# Changing an antibody against primosomal replication protein N

A glutamate on one strand of Burkholderiaceae primosomal replication protein N faces a tyrosine, an arginine and a threonine of the starting antibody. Nearby, the target offers a hydrophobic patch, another glutamate and an arginine-rich loop.

Target sequence: MNQLRIRGKPVAKSALRYTPAGIAVLEASFAHEATVTEAAAERTLTFEFAAIALGAVAQALDREPLGKPMTLEGFIAPRTRRSTRLVMHITEFKITD

Starting antibody Fv: VH: QVQLQQPGAELVKPGASVKLSCKASGYTFTSHYMHWVKQRPGRGLEWIGRIAPVIGTTAYNEKFKSKATLTVDKPSSTAYMALSSLTSADSAVYYCARLDFWVLIPPAYWGQGTTLTVSS VL: QAVVTQESALTTSPGETVTLTCRSSTGAITEDHDPNWVQEKPDHLFTGLIGGTSNRFPGVPARFSGSLIGDKAALTITGGQTEDEAIYFCALDYGTHVVFGGGTKLTVL

Predicted complex (target, then binder):
Amino acid sequence: MNQLRIRGKPVAKSALRYTPAGIAVLEASFAHEATVTEAAAERTLTFEFAAIALGAVAQALDREPLGKPMTLEGFIAPRTRRSTRLVMHITEFKITD
Amino acid sequence: QVQLQQPGAELVKPGASVKLSCKASGYTFTSHYMHWVKQRPGRGLEWIGRIAPVIGTTAYNEKFKSKATLTVDKPSSTAYMALSSLTSADSAVYYCARLDFWVLIPPAYWGQGTTLTVSS
Amino acid sequence: QAVVTQESALTTSPGETVTLTCRSSTGAITEDHDPNWVQEKPDHLFTGLIGGTSNRFPGVPARFSGSLIGDKAALTITGGQTEDEAIYFCALDYGTHVVFGGGTKLTVL
Repeated sequence: MNQLRIRGKPVAKSALRYTPAGIAVLEASFAHEATVTEAAAERTLTFEFAAIALGAVAQALDREPLGKPMTLEGFIAPRTRRSTRLVMHITEFKITD
Repeated sequence: QVQLQQPGAELVKPGASVKLSCKASGYTFTSHYMHWVKQRPGRGLEWIGRIAPVIGTTAYNEKFKSKATLTVDKPSSTAYMALSSLTSADSAVYYCARLDFWVLIPPAYWGQGTTLTVSS
Repeated sequence: QAVVTQESALTTSPGETVTLTCRSSTGAITEDHDPNWVQEKPDHLFTGLIGGTSNRFPGVPARFSGSLIGDKAALTITGGQTEDEAIYFCALDYGTHVVFGGGTKLTVL
């Protein structure tokens, strides 16, 4: 099982690019803020995370305005095959009001 | 053409504050981080921080957290860096730069720098 | 905080190949650091050359190339020219912050 659901605001994005096979790729940074409970204590998390989208999701995300809250779904993976840096692969998103 | 326009020089007294400007044109200002860099002779380049213009989120070099404050004005596509409690150590050239450190590789662009002189 | 180290100075001659290196105090430089190379000429003229290890920006002469060599990032100038006399900085992205190297002064004869 590798499923991630997180809320964030897109704060920066790449231009769309395409793989040799013609698959759209978009990279973006998201700002995240949440209050969580861990070991019976509340903790406020504030951080940015990197995400990538492929195919139709990349094209759809590219059309959305930056700065608006989104709920993101997808999975976590290394940035590249040899990377120790993790990124979120977005498979689905919804604009959150 | 992407351009980052900075004033050429600023002269200020010790203890004062200054707000340095960087006007961007030729690209979508709100889609890219803006970085600020300090250059002193013999000390190379020091990264001060970056700002995401769309919502104003920032990241700072720990060395500059109490010295620098990054802001933007989205309508004018202008980034600002405020420097407080100025001393002679703050005399330097300050650059704004659009730098992207992602797998996607757009060109980097640099302003021509503002020379700040802190002098009694 | 990481320290990024470059040769302080190098000398070459027109037509020769020279390689500038960039090293991280935290260990091997990888593509995740997105090594960037920037050229400084008088008076404070900064020109981006290479991003993402090896990707030459538009308008940058083909004699400039970027790579990873062992644990270091490298900028190679193949067939250097007199106008390549400049200071060259590398920059590495560590995720939450960016670190510049100290710069290499390249003298061309």

All structures and outcomes here come from computed predictions, with no measurement of binding behind them. HC and LC mark heavy-chain and light-chain residues, numbered sequentially along each chain. Each mutant is built on the working design, the best so far, and compared with it.

## HC I105Q

HC I105, in CDR-H3, has no lasting contact with the target. With glutamine here, the model finds the antibody more likely to bind, and this becomes the working design.

The glutamine makes no lasting contact either, while HC V54 loses touch with target G67 and HC W102 with target S29. The contacts do not explain the gain.

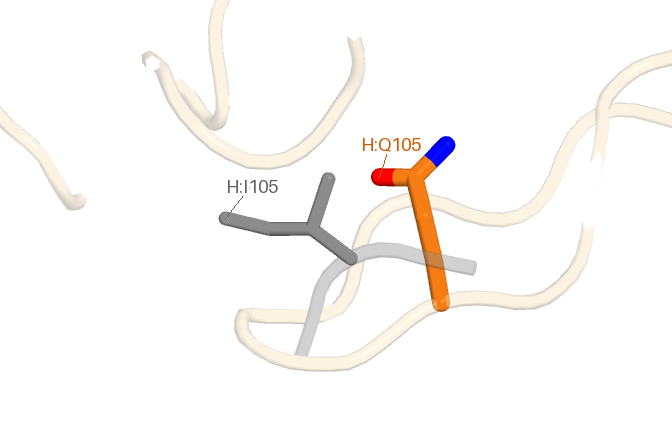
HC I105Q, with the old side chain gray and the new one orange; target residues, blue in the close-ups, are too distant to appear. These views use one predicted model apiece and draw its polar contacts as dashes; the text counts only contacts that most of the models share.

## HC V54F/LC D32T

HC V54, in CDR-H2, rests against target V11 and L66. LC D32, in CDR-L1, forms a salt bridge with target R79 and hydrogen bonds with S83 and, through its backbone, R79 and R85.

This mutant is far less likely to bind, by the model, which cannot place it reliably. Phenylalanine may crowd the hydrophobic patch, and threonine removes a charge suited to the basic loop. Either could be responsible.

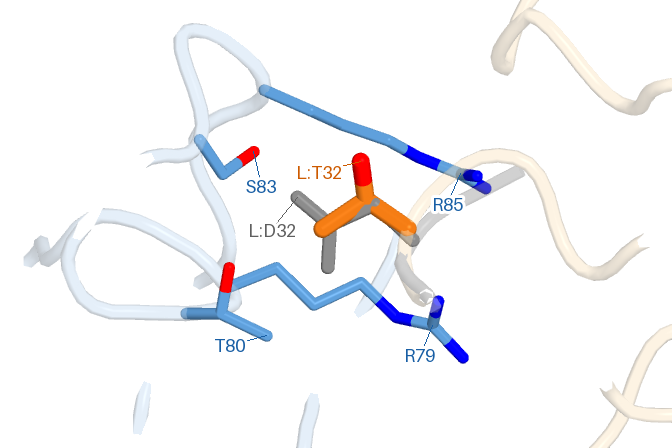
LC D32T beside target R79, T80, S83 and R85.

## HC R50L/F101G

HC R50, in CDR-H2, forms a salt bridge with target E48, while HC F101, in CDR-H3, only grazes target R79. The predicted chance of binding falls sharply, and no dependable complex emerges.

Leucine cannot pair with a carboxylate, and glycine may leave CDR-H3 too flexible.

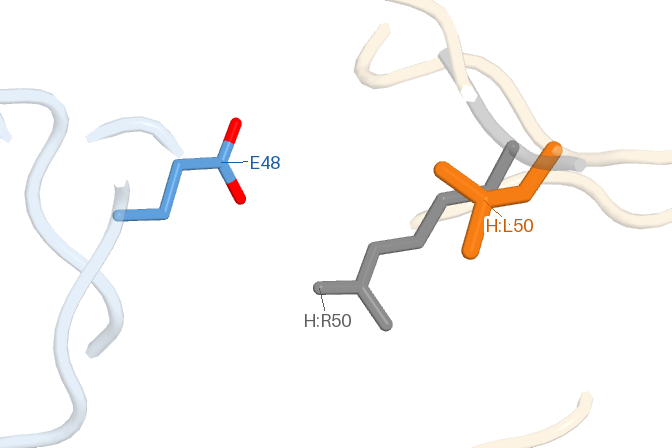
HC R50L beside target E48.

## HC Y33R/V54K

HC Y33, in CDR-H1, lies against target A12, S29 and E48 and hydrogen bonds to the last two. HC V54 touches target V11 and L66. The model rates the mutant less likely to bind.

HC R33 keeps a hydrogen bond to target S29 and forms a salt bridge with E48, but the ring's packing is gone. HC K54 retains only target L66. The new charge pair apparently cannot make up for the lost nonpolar contact.

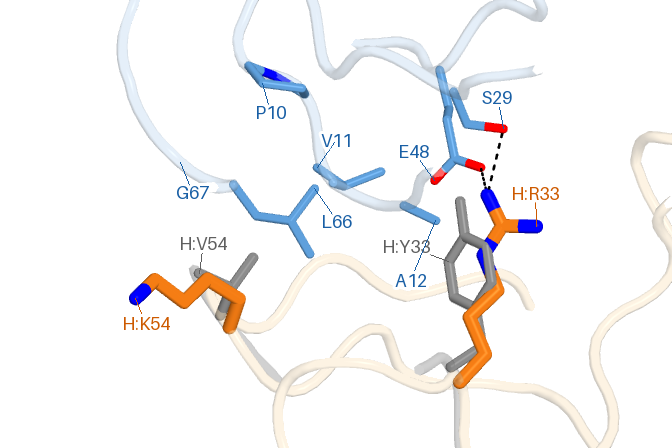
HC Y33R/V54K among target V11, A12, S29, E48 and L66.

## HC A52K/F101V

HC A52, in CDR-H2, sits against target V11, and HC F101 brushes target R79. Binding becomes much less likely in the prediction, with the antibody's position uncertain.

A long, charged lysine probably fits poorly where a methyl group meets valine. Losing the HC F101 ring may also disturb CDR-H3.

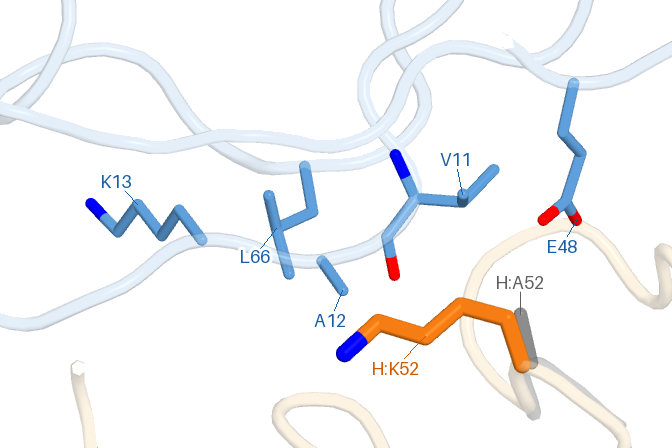
HC A52K near target V11, A12, K13, E48 and L66.

## HC I55Q/W102S

HC I55, in CDR-H2, touches target K9 and V11. HC W102, in CDR-H3, spreads across target A12, K13, S14, E27 and A28. By the model, this pair leaves the antibody far less likely to bind.

No trustworthy structure results. Both changes replace hydrophobic side chains with polar ones, plausibly weakening the fit against the target's strands.

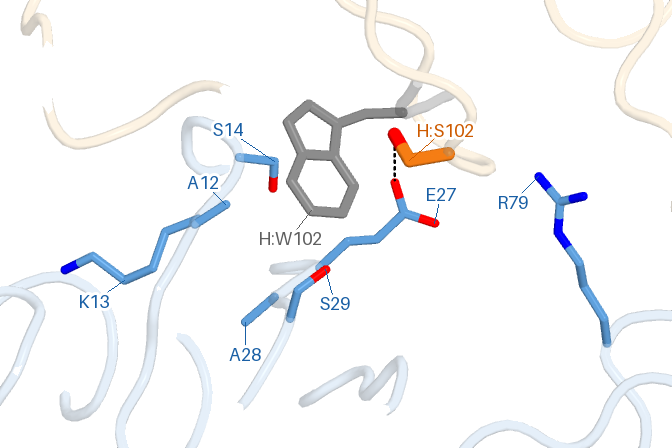
HC W102S near target A12, K13, S14, E27 and A28.

## HC V54M/LC D32L

HC V54 meets target V11 and L66, while LC D32 engages target R79, S83 and R85. The mutant is much less likely to bind, according to the model, and has no well-defined placement.

Methionine is hydrophobic but may be too long for the patch. Leucine can supply neither the aspartate's salt bridge nor its side-chain hydrogen bond.

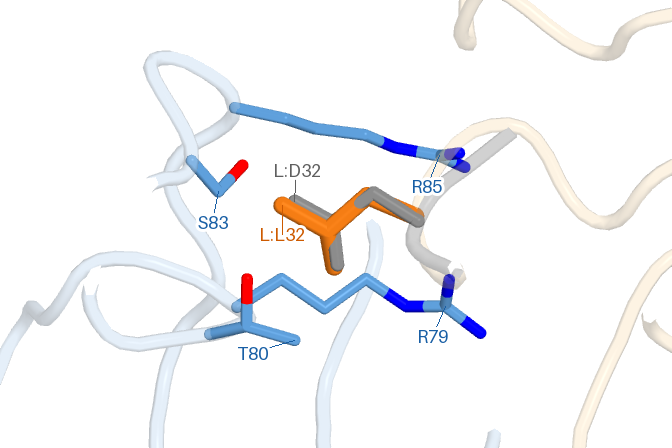
LC D32L beside target R79, T80, S83 and R85.

## HC T57N/V103P

HC T57, in CDR-H2, hydrogen bonds to target E48. HC V103, in CDR-H3, touches target R17 and E27 and makes a backbone hydrogen bond to E27. The model judges this mutant more likely to bind, so both changes enter the working design.

HC N57 preserves the bond to target E48. HC P103, lacking a backbone NH, gives up its hydrogen bond but nestles against target E27 and A50. HC W102 shifts from target A12, K13 and S14 toward A50, R79, R85 and V87. HC S31 recovers a backbone bond with target K13, and HC V54 again reaches G67. The rearrangement may help, though neither change can be credited alone.

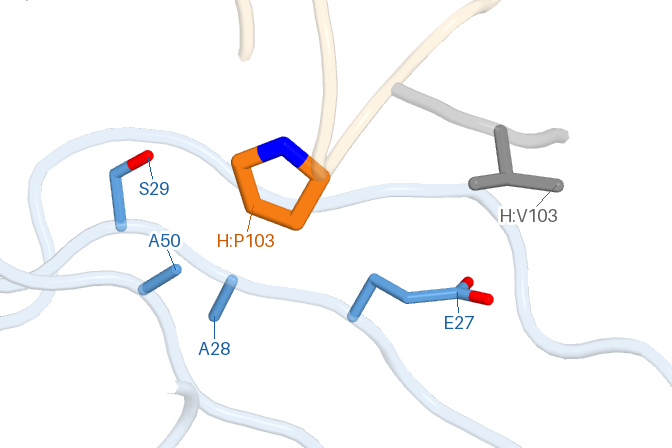
HC V103P beside target E27, A28, S29 and A50.

## HC N57M/W102M

HC N57 hydrogen bonds to target E48, and HC W102 now lies against target A50, R79, R85 and V87. With methionine at both positions, binding is predicted to be far less likely.

HC M57 touches target A31 and E48 without the hydrogen bond, and HC M102 moves to target K13 and S14. HC L104 gains contacts with target R17 and E27, but HC S31 loses its bond to K13. Flexible methionines seem poor substitutes for a hydrogen-bond donor and a broad ring.

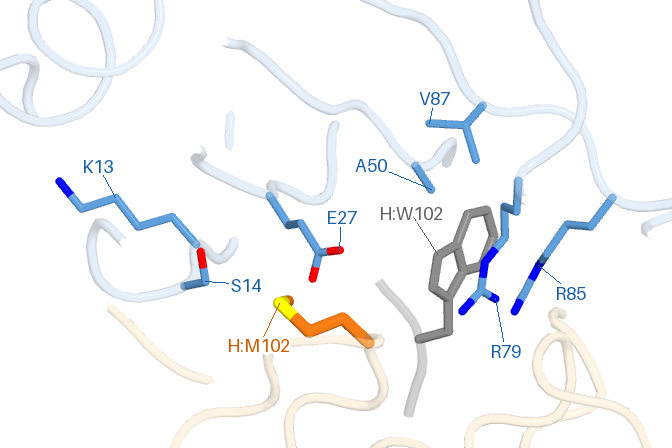
HC W102M among target K13, S14, A50, R79, R85 and V87.

## LC G95A

LC G95, in CDR-L3, lies just within reach of target R85. The mutant is about as likely to bind, by the model, and the working design keeps glycine.

Alanine's contact is equally faint, so the added methyl appears to make little difference.

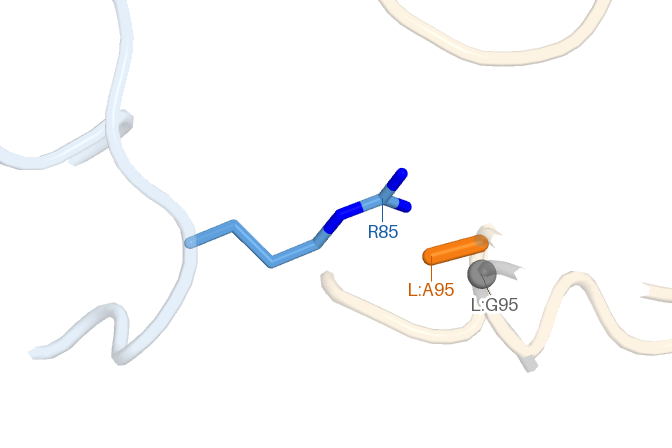
LC G95A near target R85.

## HC T30V/W102Y

HC T30, in CDR-H1, skims target V11 and L66, while HC W102 contacts target A50, R79, R85 and V87. The predicted likelihood of binding hardly moves, and neither change is kept.

HC V30 remains peripheral. HC Y102 retains target A50, R79 and V87 but not R85, and HC P103 loses touch with target E27. Another aromatic ring can apparently do much of tryptophan's job in this arrangement.

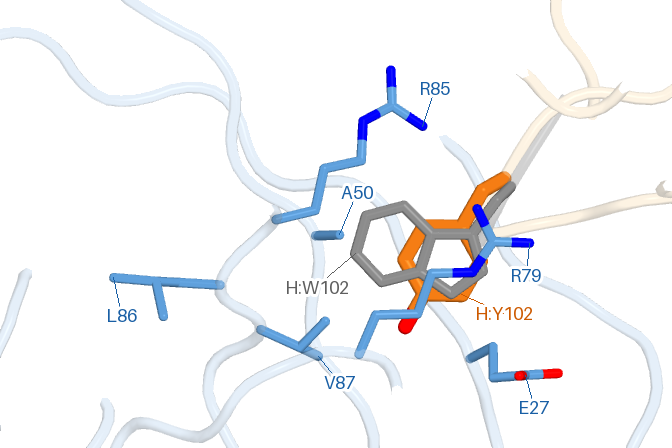
HC W102Y near target A50, R79, R85 and V87.

## HC Y33N/LC D32T

HC Y33 covers target A12, S29 and E48. LC D32 now hydrogen bonds to target S83 and T84 and, through its backbone, R85. The model considers the mutant far less likely to bind.

It yields no reliable complex. Asparagine is probably too short to replace tyrosine, and threonine again removes negative charge beside the basic loop.

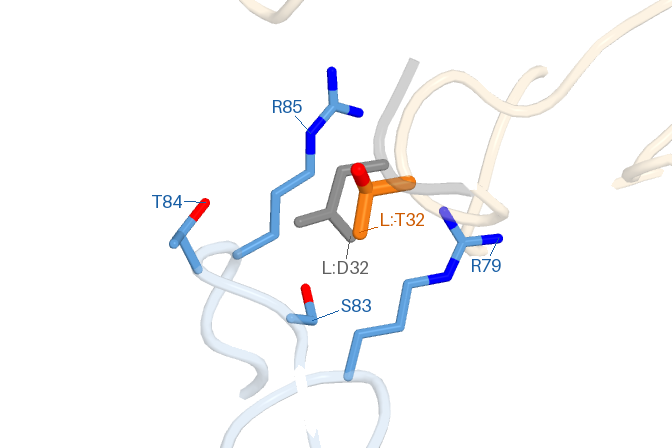
LC D32T beside target R79, S83, T84 and R85.

## HC Y33N/I55L

HC Y33 lies against target A12, S29 and E48, and HC I55 against target K9 and V11. Modelled binding is much less likely after these changes.

HC L55 keeps the isoleucine's partners, whereas HC N33 has no lasting target contact. That points to the missing tyrosine, although contacts also shift elsewhere, including a regained salt bridge between LC D32 and target R79.

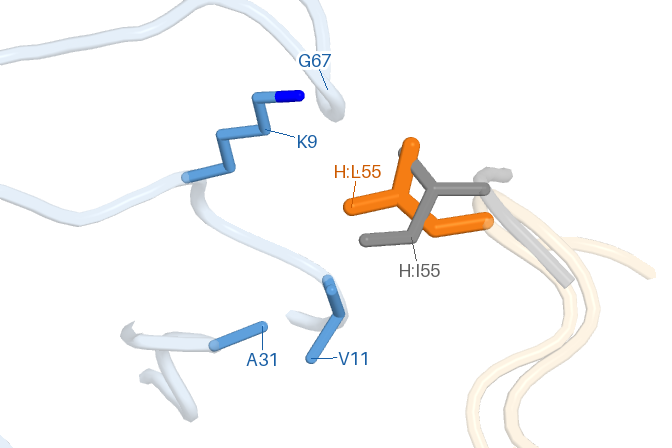
HC I55L near target K9, V11, A31 and G67.

## HC R50I

HC R50 forms its salt bridge with target E48. Changing it alone makes the antibody less likely to bind, by the model.

Isoleucine finds no lasting partner. HC V54, I55 and P103 also lose contact with target G67, K9 and E27, respectively. The arginine thus seems both to balance the glutamate's charge and to steady the surrounding interface.

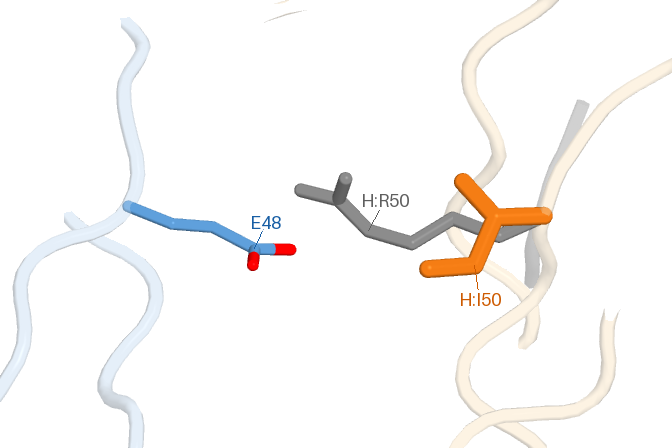
HC R50I beside target E48.

## HC P103I/P107R

HC P103 touches target E27 and A50, while HC P107, further along CDR-H3, has no lasting target contact. This mutant is more likely to bind in the model and becomes the working design.

HC I103 restores the backbone hydrogen bond to target E27 and rests against E27 and R79. HC F101 gains a backbone bond to target R79, and HC W102 returns toward target A12 and K13. These bonds may explain the gain, but HC R107, though still not engaging the target, could contribute by reshaping the loop.

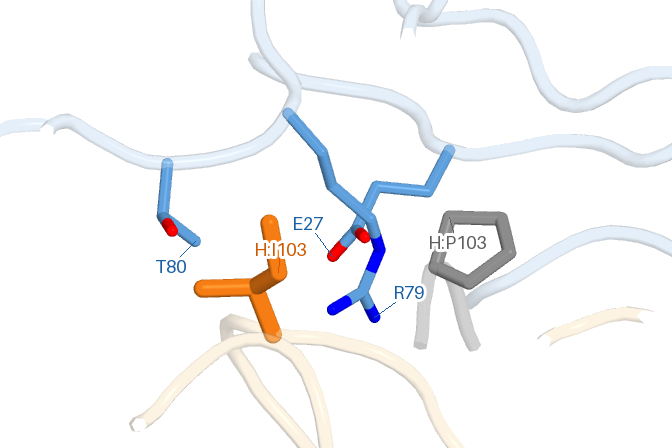
HC P103I beside target E27, R79 and T80.

## HC V54L/I103K

HC V54 touches target V11, L66 and G67. HC I103 sits between target E27 and R79, with a backbone bond to E27. The model makes this mutant far less likely to bind.

HC L54 retains only target L66. HC K103 keeps the backbone bond but brings positive charge close to target R79. Repulsion and a poorer fit at the patch may both contribute.

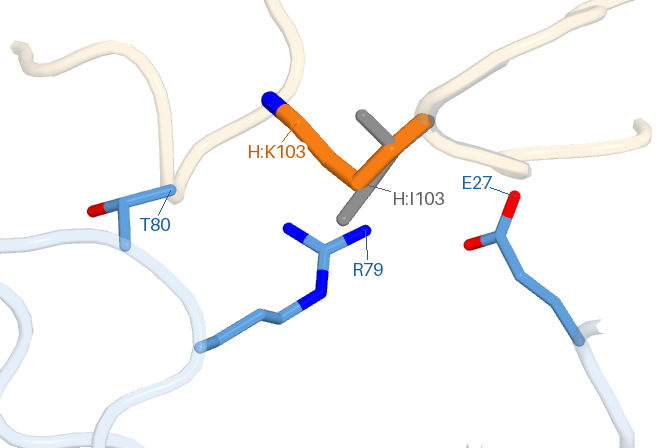
HC I103K beside target E27, R79 and T80.

## HC W102S/L104M

HC W102 again spans target A12, K13, S14, E27 and A28. HC L104, in CDR-H3, touches target R17 and V25 and makes a backbone bond to E27. The mutant is less likely to bind, the model predicts.

HC S102 offers only a hydrogen bond to target E27. HC M104 touches target R17, V25 and E27 without the backbone bond, and HC F101 loses its bond to R79. A small polar side chain probably cannot replace the ring's broad coverage, though methionine may share the cost.

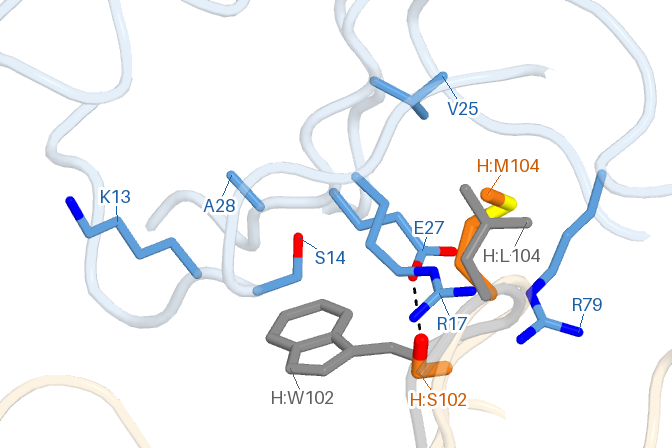
HC W102S/L104M among target K13, S14, R17, V25, E27, A28 and R79.

## The resulting design

The best design carries HC T57N/V103I/I105Q/P107R and is far more likely to bind than the starting antibody, by the model. Its interface is predicted with confidence, and HC Q105 now touches target R17.

Final sequence: VH: QVQLQQPGAELVKPGASVKLSCKASGYTFTSHYMHWVKQRPGRGLEWIGRIAPVIGNTAYNEKFKSKATLTVDKPSSTAYMALSSLTSADSAVYYCARLDFWILQPRAYWGQGTTLTVSS VL: QAVVTQESALTTSPGETVTLTCRSSTGAITEDHDPNWVQEKPDHLFTGLIGGTSNRFPGVPARFSGSLIGDKAALTITGGQTEDEAIYFCALDYGTHVVFGGGTKLTVL

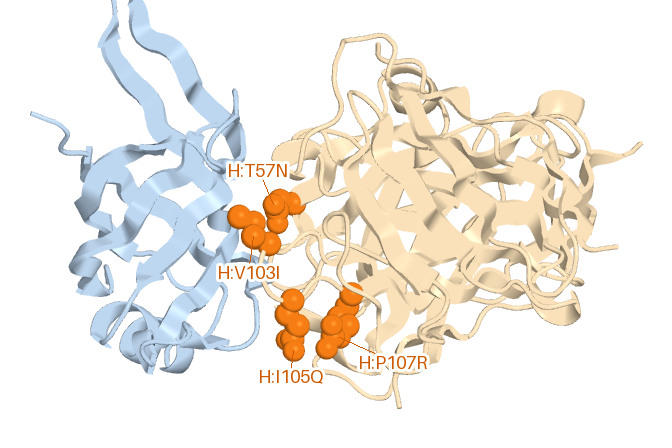
The final complex, with the target pale blue, the antibody pale orange and side chains that differ from the start as orange spheres.

## What this target wants from a binder

Around target E48, the predictions favor arginine at HC 50, tyrosine at HC 33 and a hydrogen-bond donor such as asparagine at HC 57. The arginine has the most direct support, because it was changed alone; most other preferences are inferred from paired changes.

At the target V11/L66 patch, they favor compact nonpolar residues: HC A52, V54 and I55. Every mutant with a larger residue at HC 52 or 54 fares worse.

Along target A12 to S14 and E27, they favor a broad aromatic at HC 102, followed by hydrophobic HC I103 and L104, whose backbones bond to E27. Serine or methionine at HC 102 appears only in poorer mutants.

Facing target R79 and R85, they favor keeping the aspartates at LC 32, 34 and 93, though only LC D32 was varied. Overall, the predictions argue against removing these charge pairs, stripping out aromatic rings or placing lysine beside target R79.